# Side-chain changes in an antibody Fv designed against human PPT2

Target, human lysosomal thioesterase PPT2: SYKPVIVVHGLFDSSYSFRHLLEYINETHPGTVVTVLDLFDGRESLRPLWEQVQGFREAVVPIMAKAPQGVHLICYSQGGLVCRALLSVMDDHNVDSFISLSSPQMGQYGDTDYLKWLFPTSMRSNLYRICYSPWGQEFSICNYWHDPHHDDLYLNASSFLALINGERDHPNATVWRKNFLRVGHLVLIGGPDDGVITPWQSSFFGFYDANETVLEMEEQLVYLRDSFGLKTLLARGAIVRCPMAGISHTAWHSNRTLYETCIEPWLS

Starting Fv, VH and VL: VH: QVQLVQSGAEVKKPGSSVKVSCKASGGTFSSYAISWVRQAPGQGLEYLGYIIPIFGTANYNEKFKGRVTITADKSTSTAYMELSSLRSEDTAVYYCARVGYDSRGYYPFDYWGQGTMVTVSS VL: DVVMTQSPLSLPVTLGQPASISCRSSQSLVYSDGNTYLYWFQQRPGQSPRRLIYKVSNRDSGVPDRFSGSGSGTDFTLKISRVEAEDVGVYYCMQGTHWPYTFGQGTKLEIK

Backbone model:
């Protein structure tokens, strides 16, 4: 039979959003136990990411314990950051496939469509003033906000992303890397028409330099220094990149072609 | 010039609710945090929570969770604090205050509202 | 929650004399960015609070230079070098490093 699948949702999201994904899994992998974690939904997804990681950890422990052969994670948007941190802090996880579904893995620096609606002037050049403060770090968006024009502030004030990426020294960094490297496969999914993740290459561990030129994963210092294991995973053949055009941010978990191409092969 | 103007004094019965408004002018409402702080007669200051309007949700002091709701309306540049299940101990002046920023960073409470007296009596 | 303890709670002072108010936190107030988010507020009778000092020692615009803040880690002090009649009121410290942000009990400054 197939390994159990655990699904972790994103910002302003809930377990209901994944009903189509559940349908696809049932059709291609009948009998698979799929658990969509119903934690930190809606506005609760703005809680600090370390709080979310702790809550999700508590929820996955019994699921993993019942499946000694392993589990798969499908983690959407902000949920991909929760999952990556989860894999770093759990020395006893048994995750085979970690499927990151359009997640801002290297951070976010964008006036997304809904931010432009709420804030008609460009907020991305000013959001660092809010986010790189104790007040701002109490909200999940600020935990992975990554302003390439204020990298010094990011490196010093980020309470989450700079730590799990090994961009700021942390006593647990070596242990976190070791734990993360226990994953069987890292499946990276995203695309240029996402409309929310900015740059969209963040889903593949790419990000802007100071001139807003995108540097790909292999050009990033965290890759070159192997800070949390990306270089080791790539050398192992454990990183799968599955870009797909034509999919908006809210459609990744409800597009059958995306599922069949990028997700289905990894749900052994 | 930044200004925070609060709604007027209220007298309430125990068990009811009160909603205090705080209208901001002279600045960019959505990018700042609006905090709510109260002061019982003859007592010190107590932090209730804050909202960053662009995120549309608030961070609450746990001692008030379940009783306090903080919201913002960007179209009117107005923040609201609603306190339910009122008790006589909730009699206080309620202040809104802005958490602002400048080129050197983020700093709290650079502007305060005038205060709103809420009296809870039977 | 971080407990902020002020001393003294009542401070009668002769005009022209110095005043000193202590504030101690139950945890270090140094944030990961190296800043210490410790603030001092003044509340004159019948008025809203007013910020005096931000981040330990920085005077706000329009605050007289007779006010100074100092300290580090868990121990902080507000000093008034020469108390004037307009300084009457209650002084509060507040920490903004650890949610929920908390105030000291207040120190009531009075003229003898």
């Amino acid at each position: 039979s197939y390994k159990p699948v655990i699904v972790v949702h994103g910002l302003f999201d809930s377990s209901y959003s994944f009903r189509h994904l559940l349908e696809y899994i049932n059709e291609t992998h009948p009998g698979t136990v799929v658990t969509v974690l119903d934690l930190f939904d809606g506005r609760e997804s703005l809680r600090p990411l370390w709080e979310q990681v702790q809550g999700f950890r508590e929820a996955v422990v019994p699921i993993m314990a019942k499946a000694p052969q392993g589990v798969h994670l499908i983690c959407y948007s902000q949920g991909g950051l929760v999952c990556r941190a989860l894999l770093s802090v759990m020395d006893d996880h048994n995750v085979d496939s970690f499927i990151s579904l359009s997640s801002p893995q290297m951070g976010q620096y964008g006036d997304t469509d809904y931010l432009k609606w709420l804030f008609p002037t460009s907020m991305r050049s000013n959001l660092y003033r809010i986010c790189y403060s104790p007040w701002g770090q109490e909200f999940s968006i600020c935990n992975y906000w990554h302003d390439p024009h204020h990298d010094d502030l990011y490196l010093n004030a980020s309470s989450f992303l700079a730590l799990i990426n090994g961009e700021r020294d942390h006593p647990n960094a070596t242990v976190w890397r070791k734990n993360f490297l226990r994953v069987g496969h890292l499946v990276l999914i995203g695309g240029p028409d996402d409309g929310v993740i900015t740059p969209w290459q963040s889903s593949f561990f790419g990000f802007y330099d100071a001139n807003e030129t995108v540097l790909e994963m292999e050009e990033q210092l965290v890759y070159l220094r192997d800070s949390f294991g990306l270089k080791t995973l790539l050398a192992r053949g454990a990183i799968v990149r599955c870009p797909m055009a034509g999919i908006s941010h809210t459609a990744w978990h409800s597009n059958r072609t995306l599922y069949e191409t990028c997700i289905e092969p990894w749900l052994s | 010039q930044v200004q925070l103007v609060q709604s007027g004094a209220e007298v309430k019965k125990p068990g009811s609710s009160v909603k205090v408004s705080c209208k901001a002018s002279g600045g960019t409402f959505s990018s700042y945090a609006i905090s709510w702080v109260r002061q019982a007669p003859g007592q010190g200051l107590e932090y209730l929570g804050y909202i960053i309007p662009i995120f549309g949700t608030a961070n609450y002091n746990e001692k008030f969770k379940g009783r306090v709701t903080i919201t913002a309306d960007k179209s009117t540049s107005t923040a609201y604090m609603e306190l339910s299940s009122l008790r006589s101990e909730d009699t206080a002046v309620y202040y809104c205050a802005r958490v602002g920023y400048d080129s050197r960073g983020y700093y709290p409470f650079d502007y305060w509202g005038q205060g709103t007296m809420v009296t809870v009596s039977s | 929650d971080v407990v902020m303890t002020q001393s003294p709670l009542s401070l009668p002072v002769t005009l022209g004399q110095p005043a000193s108010i202590s504030c101690r936190s139950s945890q270090s107030l140094v944030y990961s960015d190296g800043n210490t988010y410790l603030y001092w507020f003044q509340q004159r009778p019948g008025q809203s609070p007013r910020r005096l000092i931000y981040k330990v020692s920085n005077r706000d615009s329009g605050v007289p230079d007779r006010f100074s803040g100092s300290g580090s880690g868990t121990d902080f002090t507000l000093k008034i070098s020469r108390v004037e009649a307009e300084d009457v009121g209650v002084y509060y410290c507040m920490q903004g490093t650890h949610w929920p942000y908390t105030f000291g009990q207040g120190t009531k400054l009075e003229i003898k």

The site was largely helical. At its centre, PPT2 W135 lay among VH Y47, Y50, V99, Y106 and P108 and VL Y101. Target residues I130, F139, I141 and C142 offered a hydrophobic surface to CDR-H2, while R47, E51, R129 and E138 supplied charges.

All structures and binding outcomes here come from computation, not experiment. Numbering is sequential along each chain and follows no antibody scheme. Each variant was compared with the template, the best design up to that point.

## VH A58T and Y107E

The first variant changed VH A to T at position 58 and Y to E at position 107. Computed binding fell sharply, and the starting design remained the template.

VH A58 had only grazed target F139, and VH Y107 had made no stable contact. The variant could not be placed reliably on PPT2, so contacts could not explain the loss or assign it to either change.

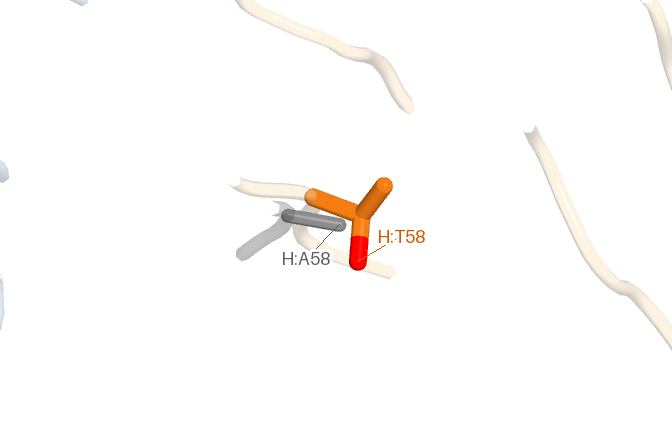
VH A58T is shown with the old side chain gray and the new orange; target residues, blue in other close-ups, are too distant to appear. Throughout, dashed lines are the polar contacts of just the one model drawn; the description keeps to bonds found in a majority of the models.

## VH N59R and VL Y101F

VH N to R at position 59 was paired with VL Y to F at position 101. Predicted binding was about the same, and neither change was kept.

VH N59 had hydrogen-bonded to target R47. The longer arginine formed salt bridges with target E51 and E138, but brought its positive charge near R47. VL F101 still lay against target W135, though without a hydroxyl it lost the hydrogen bonds to the P134 and W135 backbone. Gains and losses may have cancelled.

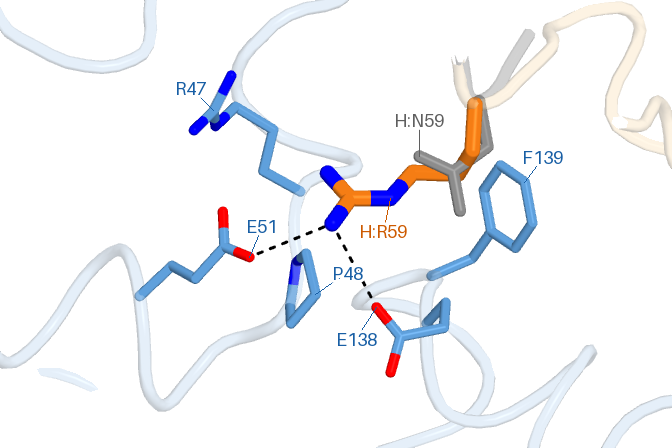
VH N59R is shown with target R47, P48, E51, E138 and F139.

## VH R104T

Changing VH R to T at position 104 left computed binding essentially level, and the template stood. Neither side chain engaged PPT2 steadily, which suggests that this CDR-H3 charge contributed little.

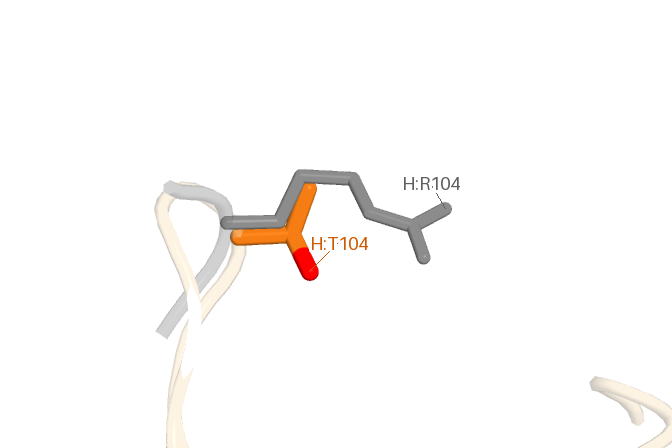
VH R104T is shown with no target residue near enough to draw.

## VH E62D and Y107E, VL Y101F

This variant combined VH E to D at position 62 and Y to E at position 107 with VL Y to F at position 101. It was a poorer predicted binder and was set aside.

Neither VH position contacted the target steadily, while VL F101 again gave up the backbone hydrogen bonds. The Fv shifted: CDR-H1 gained contacts with target N126 and R129, and CDR-H2 lost those with L46, L115 and F119. No single change could be blamed.

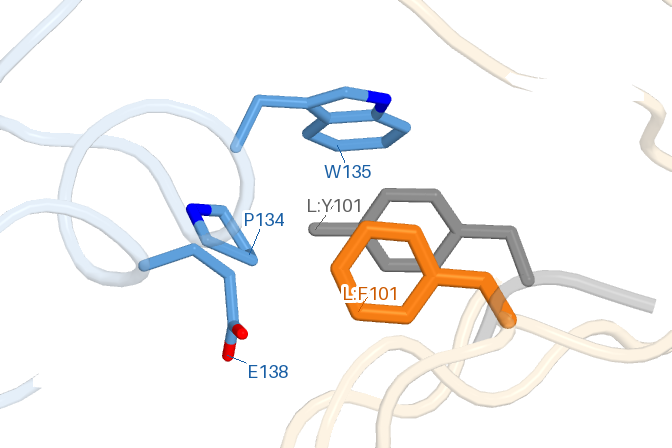
VL Y101F is shown with target P134, W135 and E138.

## VH T57A and N59R, VL Y101F

VH T to A at position 57 joined VH N to R at position 59 and VL Y to F at position 101. The modelled interface improved, and this variant became the template.

VH R59 again bridged to target E51 and E138, and VL F101 rested against P134 and W135. That pair of changes had been neutral by itself, so alanine made the difference in this background. It touched target L46 and F139 just as threonine had, leaving the reason unclear.

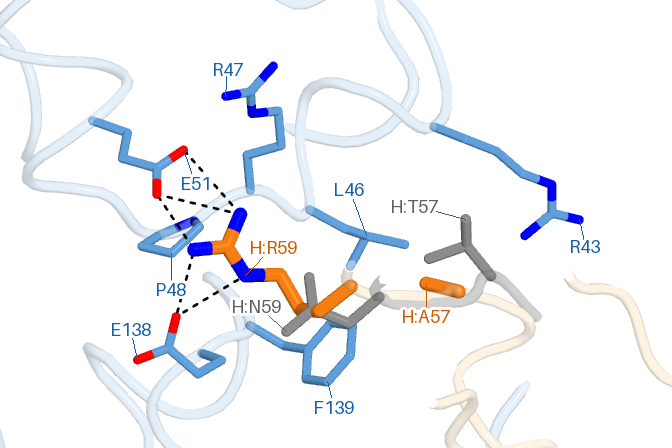
VH N59R and T57A are shown with target R43, L46, R47, P48, E51, E138 and F139.

## VH S30F, S31D and G100S

VH received S to F at position 30, S to D at position 31 and G to S at position 100. Computed binding hardly moved, so the template was retained.

VH F30 reached target F119, VH D31 traded a glancing contact with I130 for one with M123, and VH S100 made no steady contact. The added aromatic contact brought no evident benefit in this combination.

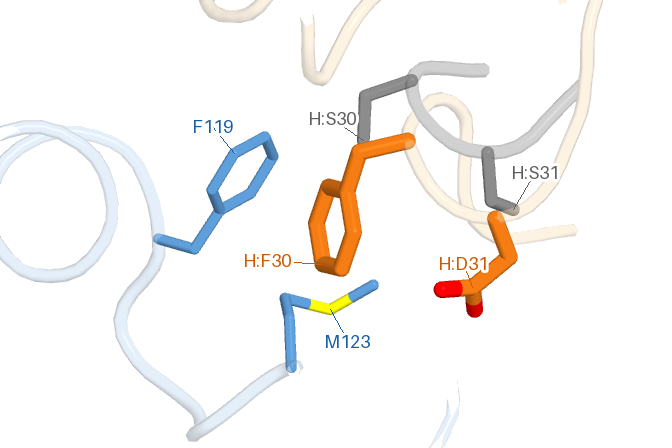
VH S30F and S31D are shown with target F119 and M123.

## VH R59E

A charge reversal, VH R to E at position 59, was predicted to weaken binding, and arginine stayed.

Glutamate formed a salt bridge with target R47, but surrendered those with E51 and E138 and put its own negative charge beside E138. Contacts with target P48 and F139 also disappeared. Despite its mixed charges, this patch apparently suited a long cation better than a shorter anion.

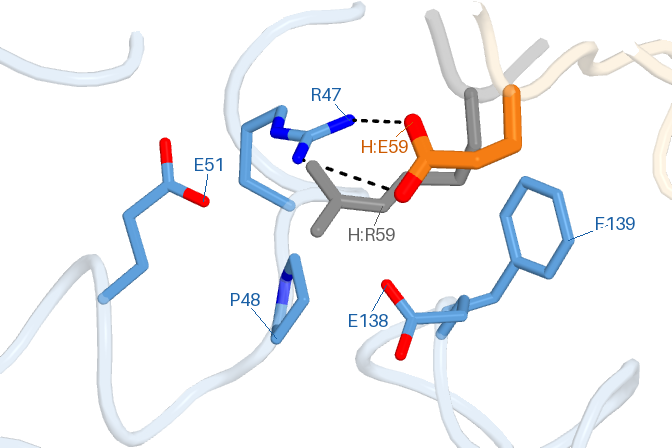
VH R59E is shown with target R47, P48, E51, E138 and F139.

## VL Y37A and F101A

Two VL rings were removed, by Y to A at position 37 and F to A at position 101. The result was a comparable predicted binder and was not adopted.

Both positions lost contact with target P134, and VL A101 only brushed W135. The rings seemed dispensable here, although new contacts from VH K74 to target P120 and VH Y101 to target S133 may have compensated.

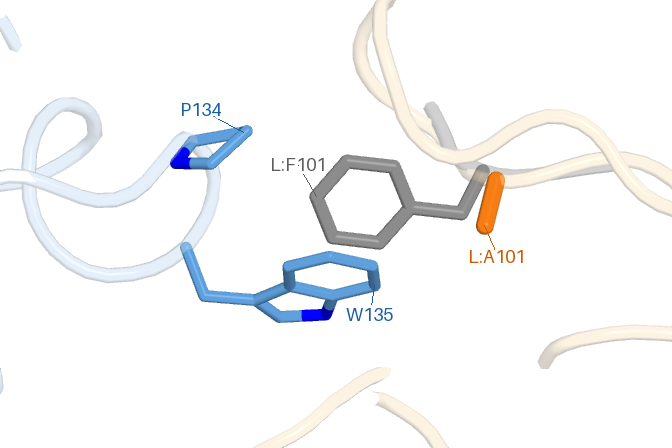
VL F101A is shown with target P134 and W135.

## VH V99G and VL H98K

With VH V to G at position 99 and VL H to K at position 98, computed binding went up. Both changes entered the template.

Glycine gave up valine's contact with target W135, while VL Y39 gained one. Removing the branched side chain may have let the indole settle differently between the domains. VL position 98 had no steady contact before or after, but an indirect contribution could not be excluded.

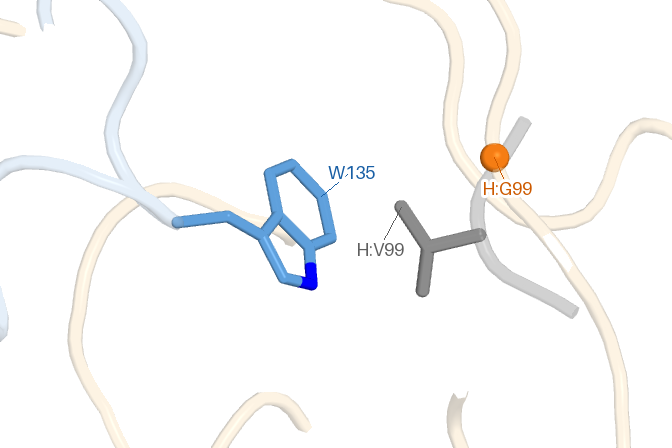
VH V99G is shown with target W135.

## VH S31F, P53L and Y106W, VL Y37M and F101V

VH took S to F at position 31, P to L at position 53 and Y to W at position 106; VL took Y to M at position 37 and F to V at position 101. The modelled interface deteriorated greatly, and the variant was discarded.

VH F31 gained contacts with target M123, N126 and L127, VH W106 exchanged I130 for P134, and VH L53 made no steady contact. VL M37 still met target P134, but VL V101 did not. Hydrogen bonds from VH Y47 to target W135 and VL D33 to target N156 vanished. Added bulk or the lost proline may have disturbed the fit, though neither was tested alone.

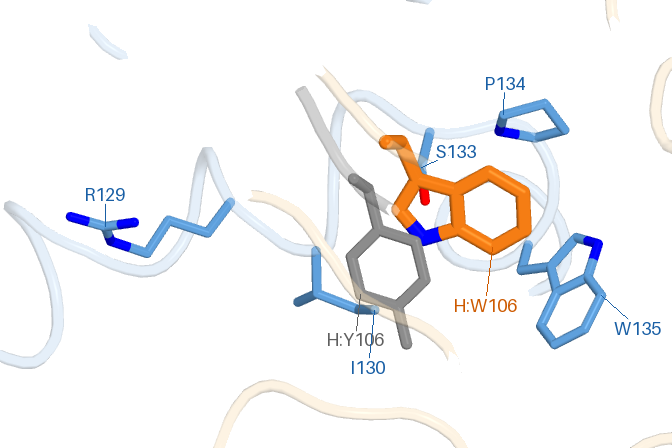
VH Y106W is shown with target R129, I130, S133, P134 and W135.

## VH S31Y, I52Q and P108V, VL Y37V

VH S to Y at position 31, I to Q at position 52 and P to V at position 108 accompanied VL Y to V at position 37. Computed binding went down, leaving the template in place.

VH Y31 reached target N126 and I130, and VH V108 preserved the contact with W135. However, VH Q52 lost target I130, VL V37 lost P134, and the unchanged VH Y106 left both I130 and W135. A polar amide plausibly suited this hydrophobic surface less well than isoleucine, but its effect was not isolated.

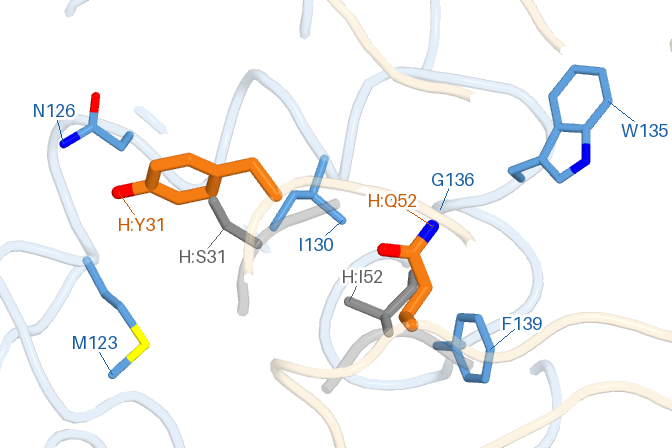
VH I52Q and S31Y are shown with target M123, N126, I130, W135, G136 and F139.

## VH S31D, A57Q, G100S, R104T and Y107E

Five VH changes came together: S to D at position 31, A to Q at position 57, G to S at position 100, R to T at position 104 and Y to E at position 107. They were predicted to strengthen binding slightly and were carried forward.

VH D31 formed a salt bridge with target R129. VH Q57 kept the contacts with target L46 and F139 and was long enough to hydrogen-bond to the R43 backbone. These polar links may explain the small gain, since the three changed CDR-H3 residues made no steady contact. VH E107, earlier part of two poorer variants, was tolerated in this setting.

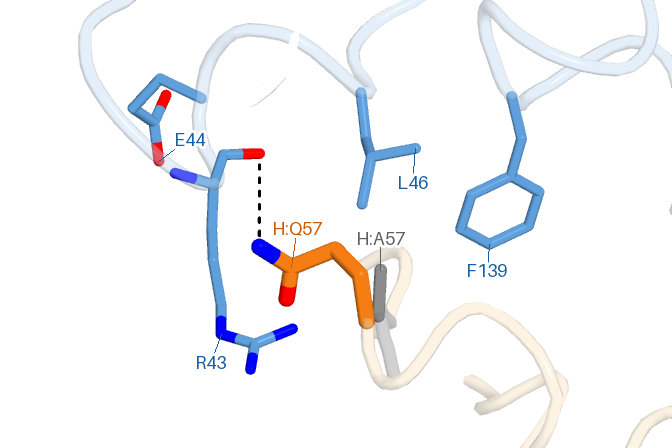
VH A57Q is shown with target R43, E44, L46 and F139.

## VH Q57T and P108A

VH Q to T at position 57 and P to A at position 108 made no appreciable difference to predicted binding, and the template held.

Threonine lost the hydrogen bond to target R43 but still met L46 and F139, while alanine maintained contact with W135. A regained hydrogen bond from VH K74 to the target L118 backbone may have offset the loss.

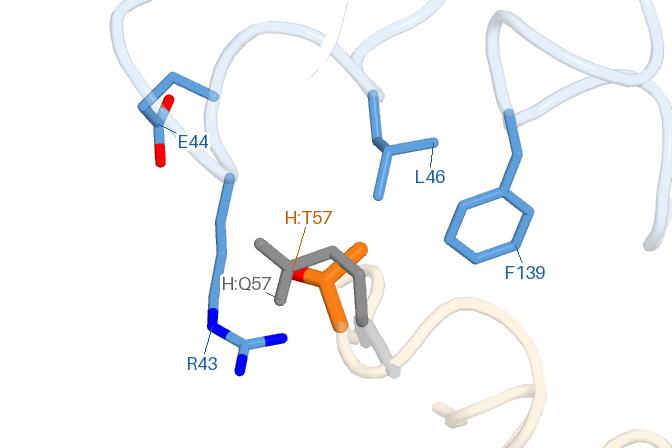
VH Q57T is shown with target R43, E44, L46 and F139.

## VH Q57A and E62Q, VL K98T

VH Q to A at position 57 and E to Q at position 62 were combined with VL K to T at position 98. Computed binding stayed roughly level, and the template was unchanged.

The latter two positions had no steady target contact. The hydrogen bond to target R43 and the VH D31 salt bridge to R129 both disappeared, while contacts returned between VH I54 and target F119, VH K74 and L118, and VL Y39 and W135. The polar links therefore appeared replaceable.

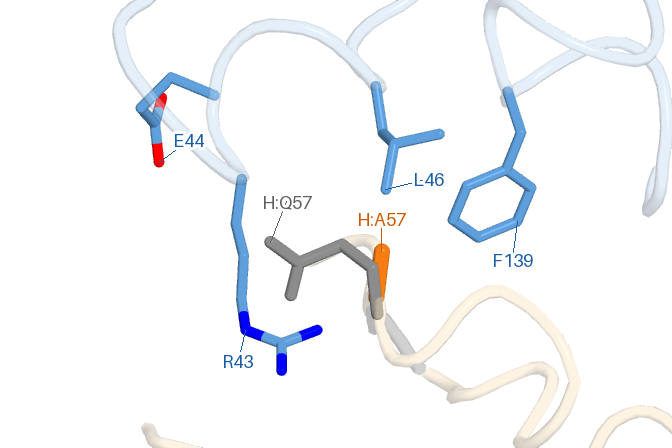
VH Q57A is shown with target R43, E44, L46 and F139.

## The resulting design

The best design was the variant that introduced VH D31, Q57, S100, T104 and E107. It also inherited VH R59 and G99 and VL K98 and F101, and was a far better predicted binder than the starting Fv.

Final Fv: VH: QVQLVQSGAEVKKPGSSVKVSCKASGGTFSDYAISWVRQAPGQGLEYLGYIIPIFGQARYNEKFKGRVTITADKSTSTAYMELSSLRSEDTAVYYCARGSYDSTGYEPFDYWGQGTMVTVSS VL: DVVMTQSPLSLPVTLGQPASISCRSSQSLVYSDGNTYLYWFQQRPGQSPRRLIYKVSNRDSGVPDRFSGSGSGTDFTLKISRVEAEDVGVYYCMQGTKWPFTFGQGTKLEIK

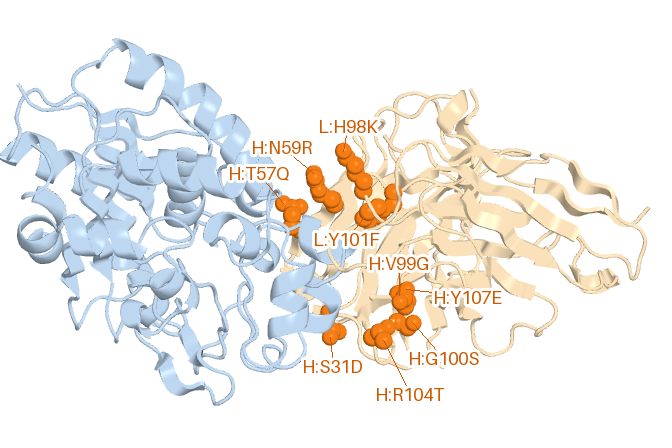
The final complex is shown with PPT2 pale blue, the Fv pale orange and side chains that differ from the start as orange spheres.

## What PPT2 asked of a binder

The predictions favored a largely aromatic enclosure for target W135, with hydrogen bonds from VH Y47 and Y50 and contact from VH Y106, and possibly extra room from glycine at VH 99. Hydrophobic VH I52, I54 and F55 covered the neighbouring surface around target L127, I130 and F139, while VL S32 and D33 held the N156 backbone. Most of these residues were never varied, so their roles rested on modelled contacts.

The clearest predicted preference was for arginine over glutamate at VH 59, facing target E51 and E138. At VH 57, alanine, threonine and glutamine could all meet target L46 and F139, and any advantage depended on the background. Aspartate at VH 31 offered an optional salt bridge, and alanine was tolerated at VH 108 and VL 37 and 101.

Besides an acid at VH 59, the predictions disfavored the combinations that put a polar residue at VH 52, enlarged VH 31, 53 and 106 together, or paired VH E107 with VH T58 or with VH D62 and VL F101. New contacts at the rim did not rescue variants in which VH Y47 or Y106 lost hold of target W135.